# Substitutions in a nanobody against an Actinoplanes phosphatase

The target was a protein-tyrosine-phosphatase from Actinoplanes rishiriensis, possibly a single domain of it.

Target sequence: MNDHRPFSILHVCVGNICRSVLAERLTRLEVQKRLGRQAHLVQVSSAGTRARPNAPMHPHTAAALRALGATTDQSAARRLTPALITAADVILTATVTERDDVLSMMPAALNRTFTLREFARLSVHLPPPESSPLFQPRAVVSTVLGLRWRLAAGAYDGDDIADPRRTRAALQVCAGVIADAVRCSMSALFTAGDALRLEDQPRA

Starting nanobody, numbered sequentially along the chain: EVQLVESGGGLVQAGESLRLSCAASGSIGIIHAMGWYRQPPGKQREGVAAIFIGGKLFYAESVKGRFAISKANAKNTVYLQMNSLRPEDTAVYYCKVLQLSVSYWGQGTQVTVSS

Computed backbone of the complex, before any changes:
Amino acid sequence: MNDHRPFSILHVCVGNICRSVLAERLTRLEVQKRLGRQAHLVQVSSAGTRARPNAPMHPHTAAALRALGATTDQSAARRLTPALITAADVILTATVTERDDVLSMMPAALNRTFTLREFARLSVHLPPPESSPLFQPRAVVSTVLGLRWRLAAGAYDGDDIADPRRTRAALQVCAGVIADAVRCSMSALFTAGDALRLEDQPRA
Amino acid sequence: EVQLVESGGGLVQAGESLRLSCAASGSIGIIHAMGWYRQPPGKQREGVAAIFIGGKLFYAESVKGRFAISKANAKNTVYLQMNSLRPEDTAVYYCKVLQLSVSYWGQGTQVTVSS
């Protein structure tokens, strides 16, 4: 029994051809930039709550990714399943509606499911890194969960990433919003310059 | 609609204990989180403790080791055991229940800790 499994990030939207594909490919790019040779320790994937299986990413999604230097090859949409939810260490959804869809499939996933912009916004409030030279992304997820409770004093609906119109301009704007949230979220999970270490599960 | 009723507040001296309870009733589905917030005089409301679905716990740093949250699932009731109370713990304490994206709030119960 080895607890050194790769850290798994699952992005979710409705169709898995625009928003979650943007988030997936931009996250892979950001992880590669931050971790270099250690990037293989992080697995990034996506799914859609109502995806048509095997649909390619939208052509304007591909154009926005290319403009940002991300890969566009071998895209095939897939439906969100309980197995995908179970395998993920953190689930980042485009909107609260998709977050609720995840929780309806698996209520215990609440502890590791956030909208992408929610996660980014909460991560601003993380304490400075400990003096340890290693970071533990699963511990960061737990801390962000606690921040959600501590800071959730009011109603919230401003973190949604709306389903963009299928125009080139709309996808470019959407890609920019997602890129910013991804950069912030990945900075919180993976401190630049530190060695990534996947923590062992503590024994009781 | 979910209704929350808090009880167990009151006036105590520093170092003493209180136990708050919050009973949820009404149209109860899957409860994703239950817990407590507090609003000290003249300050903003802050999260104190939560129990999340699956049993994961949260405590604010200022109450760790002194407060304990628990729940009785059969009664849809969450408890906050508050030990070693300090004057700084003086606040109105609010229960919160989260079902999916919907937050339900209690009306609040006053806790006052005198020195």
């Amino acid at each position: 029994m080895n607890d050194h499994r790769p850290f798994s990030i699952l992005h979710v939207c409705v169709g898995n051809i625009c928003r979650s594909v943007l988030a997936e490919r931009l996250t892979r790019l950001e992880v590669q930039k931050r971790l270099g040779r250690q990037a293989h320790l992080v697995q990034v994937s996506s799914a859609g709550t109502r995806a048509r299986p095997n649909a390619p990413m939208h052509p304007h999604t591909a154009a926005a990714l290319r403009a940002l230097g991300a890969t566009t090859d071998q895209s095939a949409a897939r439906r969100l399943t309980p197995a995908l939810i179970t395998a993920a260490d953190v689930i980042l959804t485009a909107t609260v509606t998709e977050r609720d869809d995840v929780l309806s499939m698996m209520p215990a996933a609440l502890n590791r499911t956030f909208t992408l912009r929610e996660f980014a916004r909460l991560s601003v409030h993380l304490p400075p890194p400990e003096s340890s030279p290693l970071f533990q992304p699963r511990a960061v997820v737990s801390t962000v969960l606690g921040l959600r409770w501590r800071l959730a004093a009011g109603a919230y609906d401003g973190d949604d990433i709306a389903d963009p119109r299928r125009t080139r301009a709309a996808l470019q704007v959407c890609a920019g919003v997602i890129a910013d949230a991804v950069r912030c979220s990945m900075s919180a999970l993976f401190t630049a310059g530190d060695a990534l270490r996947l923590e062992d599960q503590p024994r009781a | 609609e979910v209704q929350l009723v808090e009880s167990g507040g009151g006036l105590v001296q520093a170092g003493e204990s209180l136990r708050l309870s919050c009973a949820a009733s009404g149209s109860i589905g899957i409860i994703h989180a239950m817990g407590w917030y507090r609003q000290p005089p003249g300050k903003q409301r802050e999260g104190v403790a939560a129990i999340f679905i699956g049993g994961k716990l949260f405590y604010a740093e200022s109450v760790k080791g002194r407060f304990a949250i628990s729940k009785a699932n059969a009664k849809n009731t969450v408890y906050l055991q508050m030990n070693s109370l300090r004057p700084e713990d003086t606040a109105v304490y609010y229960c919160k229940v989260l079902q999916l994206s919907v937050s339900y709030w209690g009306q609040g119960t006053q806790v006052t800790v005198s020195s």

All structures and binding effects here were predicted by computer rather than measured.

## Around the target's W149

The first candidate carried G35→Y in the binder's CDR1, where the glycine only grazed the target's W149. It was predicted to bind worse, and the model could not place it reliably. A ring probably needs more room than the glycine left.

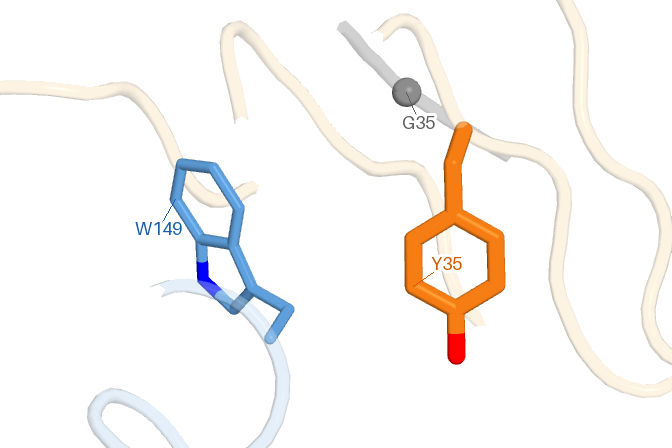
G35→Y beside the target's W149, with the old side chain in gray, the new one in orange and target residues in blue. Each close-up shows one of several predicted models, with close polar atoms joined by dashes; the text counts only contacts that most of the models share.

In CDR3, K96→V replaced a lysine that lay against the target's W149 and hydrogen-bonded to the backbone of A152. This candidate ranked lower, with no dependable binding mode. Valine lacks both the reach and the charged tip of lysine, and either could have mattered.

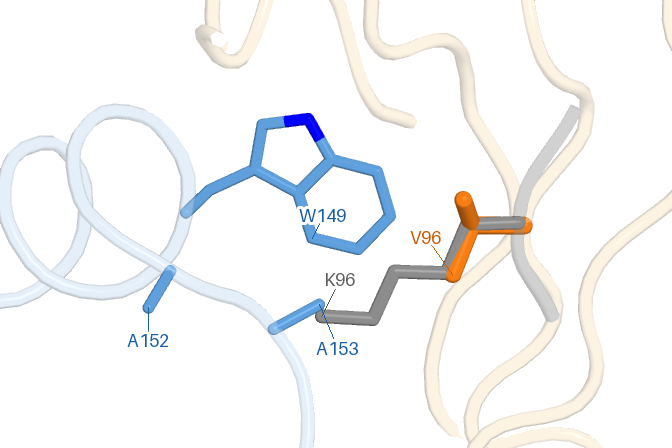
K96→V with the target's W149, A152 and A153.

F52→V changed a CDR2 phenylalanine that rested on the target's L145 and W149. The predicted effect was strongly negative. The complex was too uncertain to inspect, but a small valine would probably cover much less of that hydrophobic patch.

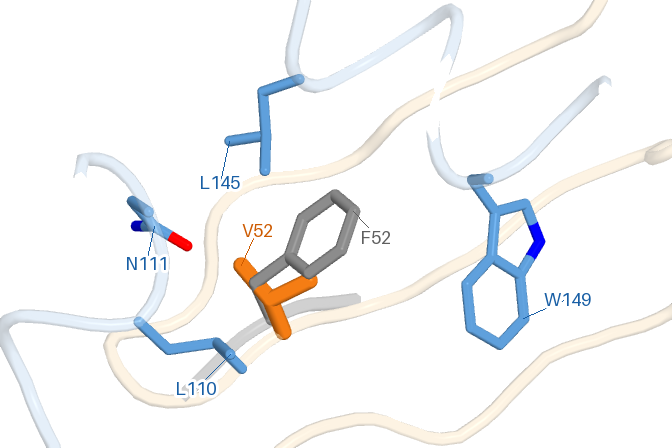
F52→V with the target's L110, N111, L145 and W149.

## The CDR3 loop

The binder's S101 formed a hydrogen bond with the target's D100, and the next candidate carried S101→A. The substitution was expected to reduce affinity. No clear pose emerged, though losing the hydroxyl beside an acidic residue is a plausible cause.

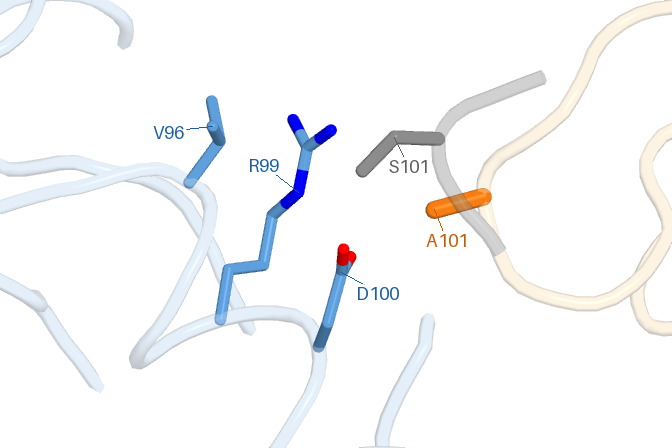
S101→A with the target's V96, R99 and D100.

K96→L put a longer hydrophobic side chain than valine in place of the lysine touching the target's W149 and A152. It ranked below the starting design, and its placement was uncertain. Added length alone apparently could not stand in for lysine.

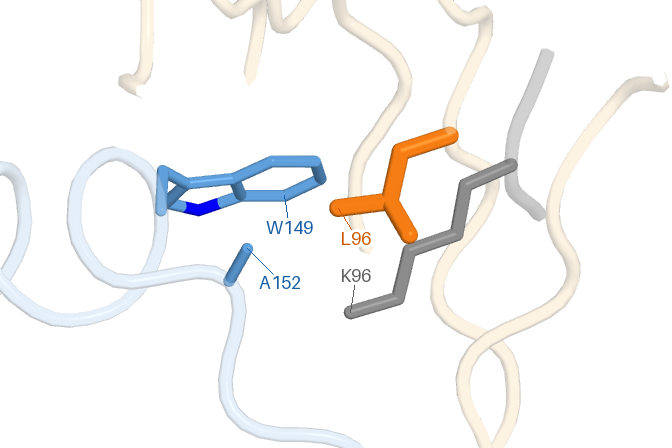
K96→L with the target's W149 and A152.

With S101→T, the serine bonded to the target's D100 acquired a methyl group. This candidate was predicted to bind better and became the current lead. The threonine only brushed the target's R99, D100 and L103. Its hydrogen bond to D100 was gone, as was one from the binder's Y37 to the target's A152 backbone, so the contacts do not explain the gain.

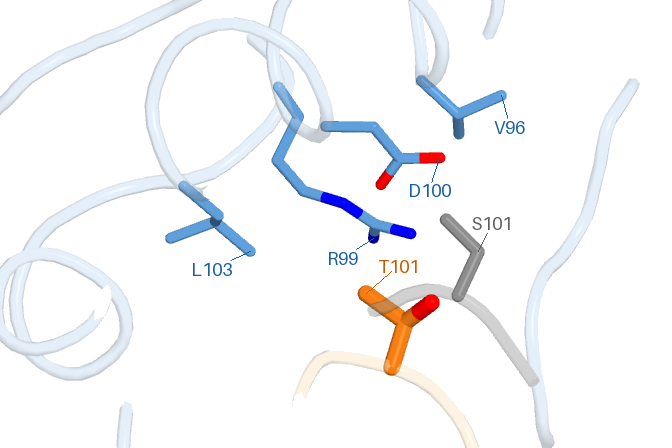
S101→T with the target's V96, R99, D100 and L103.

Next door, L100→K replaced a binder leucine that made only glancing contact with the target's L103 and L110. The predicted effect was positive, and the lysine joined T101 in the current lead. It lay against the target's D100 and hydrogen-bonded to S104. A flexible, positively charged side chain probably suited this polar, acidic spot better than an underused leucine.

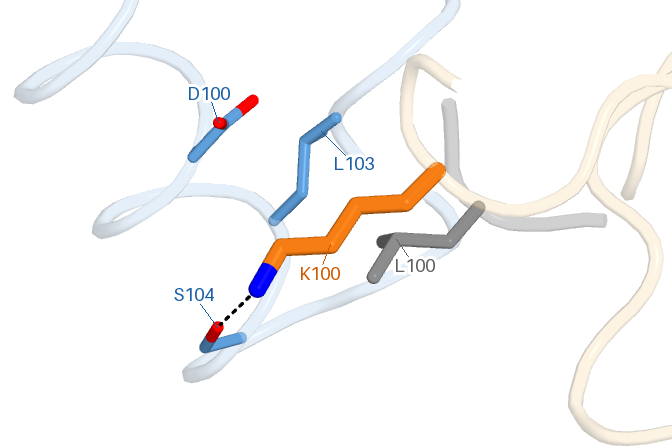
The binder's L100→K with the target's D100, L103 and S104.

## CDR1 and CDR2

G35→R returned to the glycine at the edge of the target's W149. The candidate ranked far below the current lead and could not be positioned with confidence. Tyrosine and arginine differ in chemistry but share bulk, which suggests that space was the constraint.

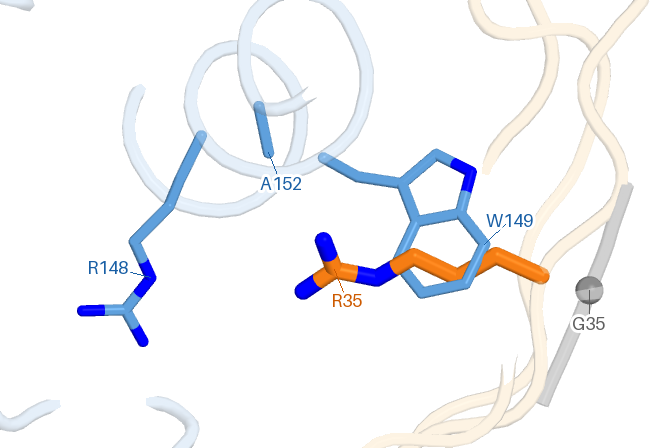
G35→R laid onto the earlier design's pose, with the target's R148, W149 and A152.

I53→L altered a CDR2 isoleucine that touched the target's P107 and A108 and made a backbone hydrogen bond to N111. It was expected to reduce affinity. Leucine kept the A108 and N111 interactions but lost P107, while the binder's K100 lost its contacts with the target's D100 and S104. Moving the side chain's branch point may have spoiled the local fit and shifted the binder.

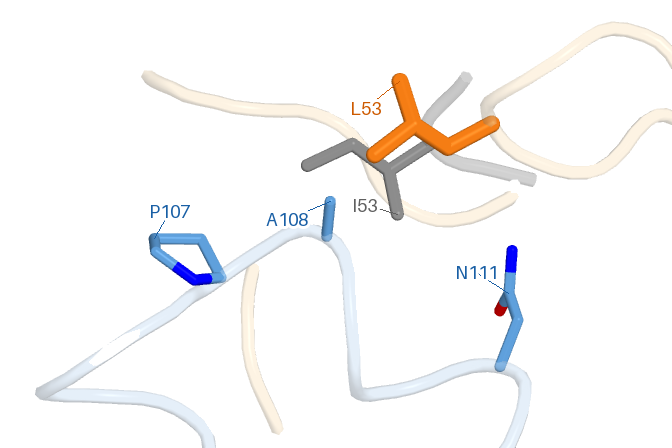
I53→L with the target's P107, A108 and N111.

In CDR1, H32→D replaced a histidine resting against the target's P107 and L110. Predicted binding was much worse, with no trustworthy pose. A short, charged aspartate is probably a poor partner for two nonpolar residues that had been in contact with a ring.

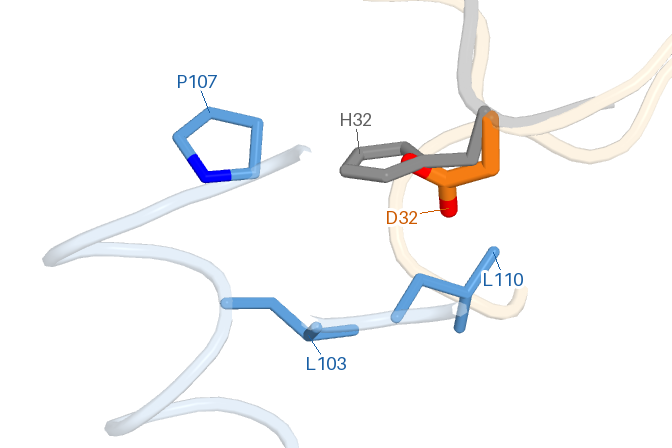
H32→D laid onto the earlier design's pose, with the target's L103, P107 and L110.

F52→R exchanged the phenyl ring on the target's L145 and W149 for a long, charged side chain. The predicted effect was large and negative, and the binding mode was unresolved. Arginine can stack on tryptophan, but like valine it apparently could not reproduce the ring's broad nonpolar face.

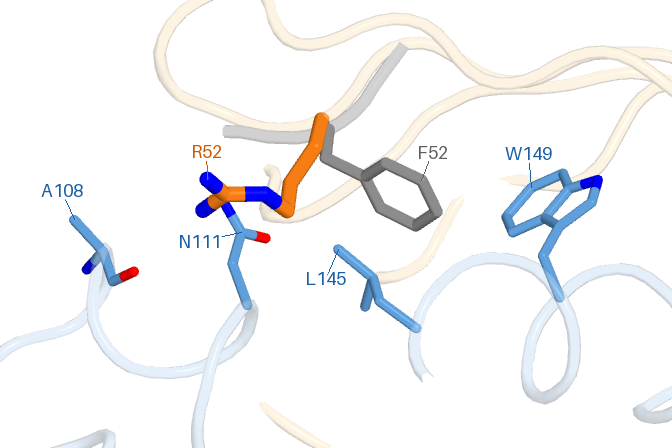
F52→R laid onto the earlier design's pose, with the target's A108, N111, L145 and W149.

## The aromatic contacts and their neighbors

One candidate combined F58→W and V102→T. The binder's F58, in CDR2, lay across the target's G146, W149 and R150, while its V102, in CDR3, had no consistent target contact. The pair ranked higher, and both entered the current lead. W58 touched the same three residues, T102 still had no lasting partner, and the binder's K100 now also pressed against the target's S104. The larger ring may have covered its patch more fully, but neither substitution was tested alone, so the credit cannot be assigned.

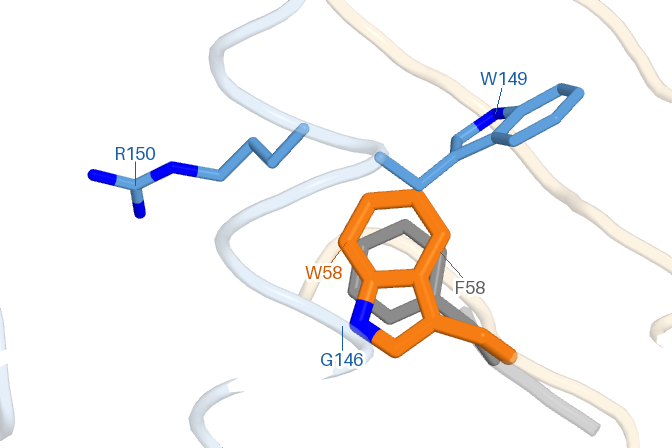
F58→W with the target's G146, W149 and R150.

F52→Y and I53→L came together, changing the ring on the target's L145 and W149 and the isoleucine by P107, A108 and N111. This candidate was predicted to bind far worse and had no reliable placement. I53→L had already ranked lower alone in an earlier design. The tyrosine's hydroxyl may have added to the cost, but its share is unknown.

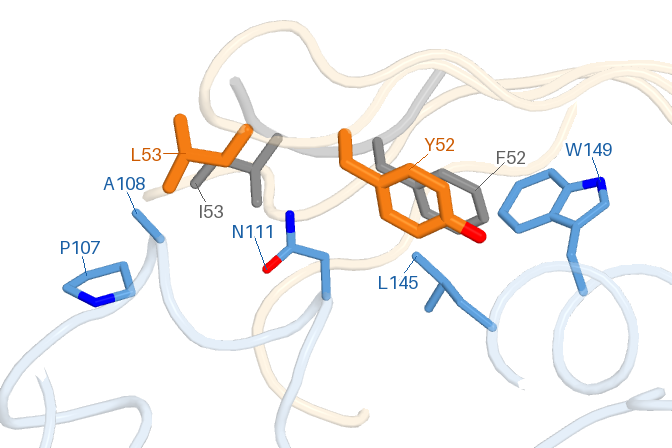
F52→Y and I53→L with the target's P107, A108, N111, L145 and W149.

A33→V added two methyl groups to a CDR1 alanine in contact with the target's W149. It was expected to reduce affinity sharply. No convincing complex was obtained, but the alanine may already have filled the available space beside the tryptophan.

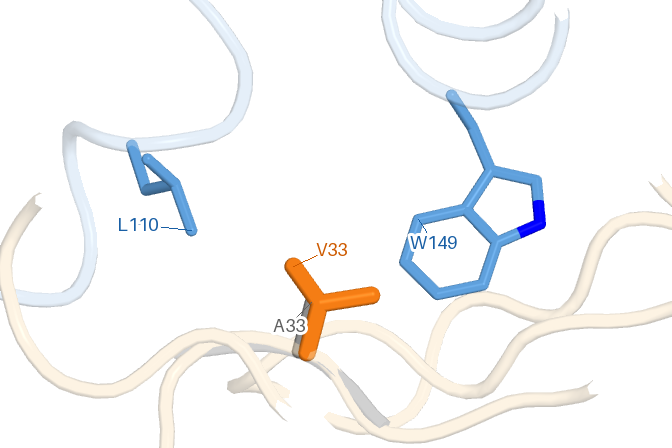
A33→V with the target's L110 and W149.

The next candidate paired F52→T, at the ring against the target's L145 and W149, with T101→V, at the threonine skimming its R99 and D100. It ranked much lower, and its pose was uncertain. Losing the ring could have been enough, given the earlier results at position 52, so this says little about valine at 101.

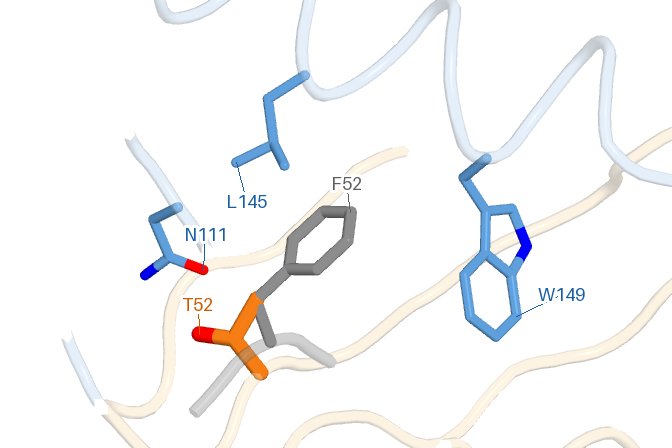
F52→T laid onto the earlier design's pose, with the target's N111, L145 and W149.

## CDR3 beside the target's W149 and D100

K96→I replaced the binder lysine that, in the current lead, touched the target's W149 but no longer bonded to A152. The predicted effect was strongly negative. Isoleucine kept the W149 contact, but the surroundings rearranged. The binder's I30 reached the target's L103, and its H32 left P107 to touch and hydrogen-bond with R148. The binder's I53 also lost the target's A108, and K100 lost its bond to S104. With valine and leucine also ranking lower, lysine's unbranched shape or its charge probably helped to seat the binder.

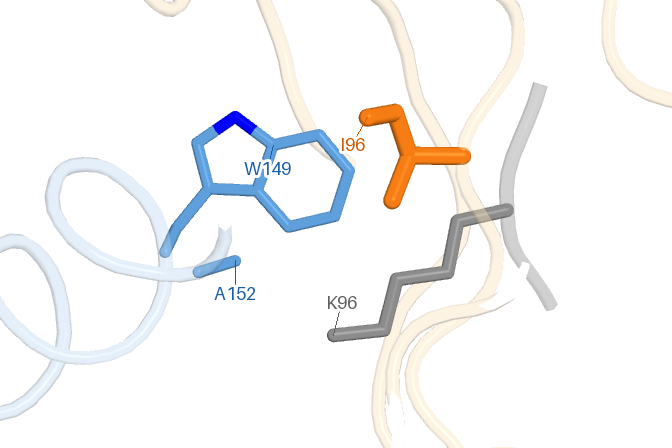
K96→I with the target's W149 and A152.

T101→Q lengthened the binder residue that lightly touched the target's R99 and D100. It was predicted to bind worse. Glutamine hydrogen-bonded to both and lay against D100, but the binder's neighboring K100 lost its hydrogen bond and its packing with the target's S104. The new interactions may have come at the expense of a more useful one.

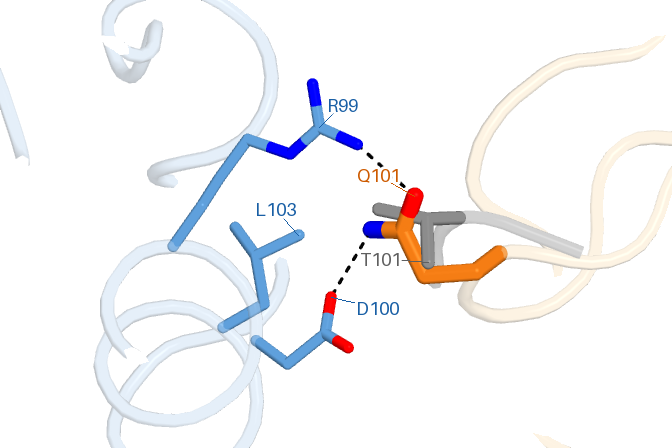
T101→Q with the target's R99, D100 and L103.

## The whole interface

The best design overall carried F58→W, L100→K, S101→T and V102→T. It ranked far above the starting nanobody, and its predicted interface was moderately confident.

Final sequence: EVQLVESGGGLVQAGESLRLSCAASGSIGIIHAMGWYRQPPGKQREGVAAIFIGGKLWYAESVKGRFAISKANAKNTVYLQMNSLRPEDTAVYYCKVLQKTTSYWGQGTQVTVSS

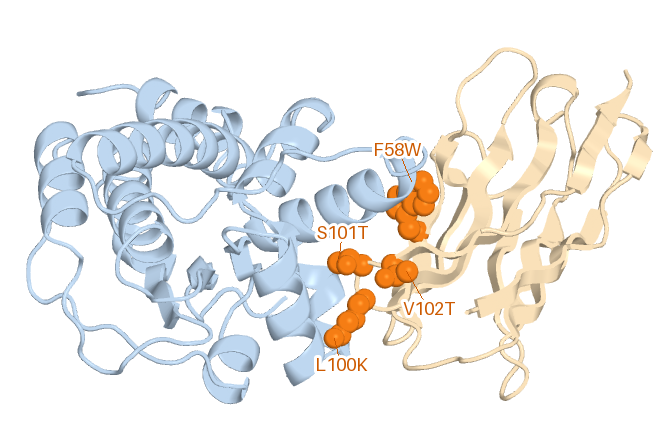
The final complex, with the target in pale blue, the binder in pale orange and side chains that differ from the start as orange spheres.

The predictions favored a binder built around the target's W149, on a largely helical surface. The binder's A33, Y37, A50, F52, W58 and K96 all touched this tryptophan, and Y37 and A49 hydrogen-bonded to it. Nearby, the binder's G47 made a backbone hydrogen bond with the target's R150, and K56 bonded to S142. Around W149, the preferred side chains were small at binder positions 33 and 35, phenylalanine at 52 and lysine at 96. Tryptophan suited 58, although it was only assessed alongside T102.

A second, nonpolar patch at the target's P107, A108 and L110 was covered by the binder's I30, H32 and I53, with histidine favored over aspartate at 32 and isoleucine over leucine at 53. The polar edge at the target's D100 and S104 favored lysine at binder position 100 and a compact threonine at 101.

The predictions argued against added bulk at binder positions 33 and 35, removing the ring at 52, a negative charge at 32 and branched hydrophobic residues at 96. They also disfavored substitutions that gained contacts while costing the binder's K100 its hold on the target's S104.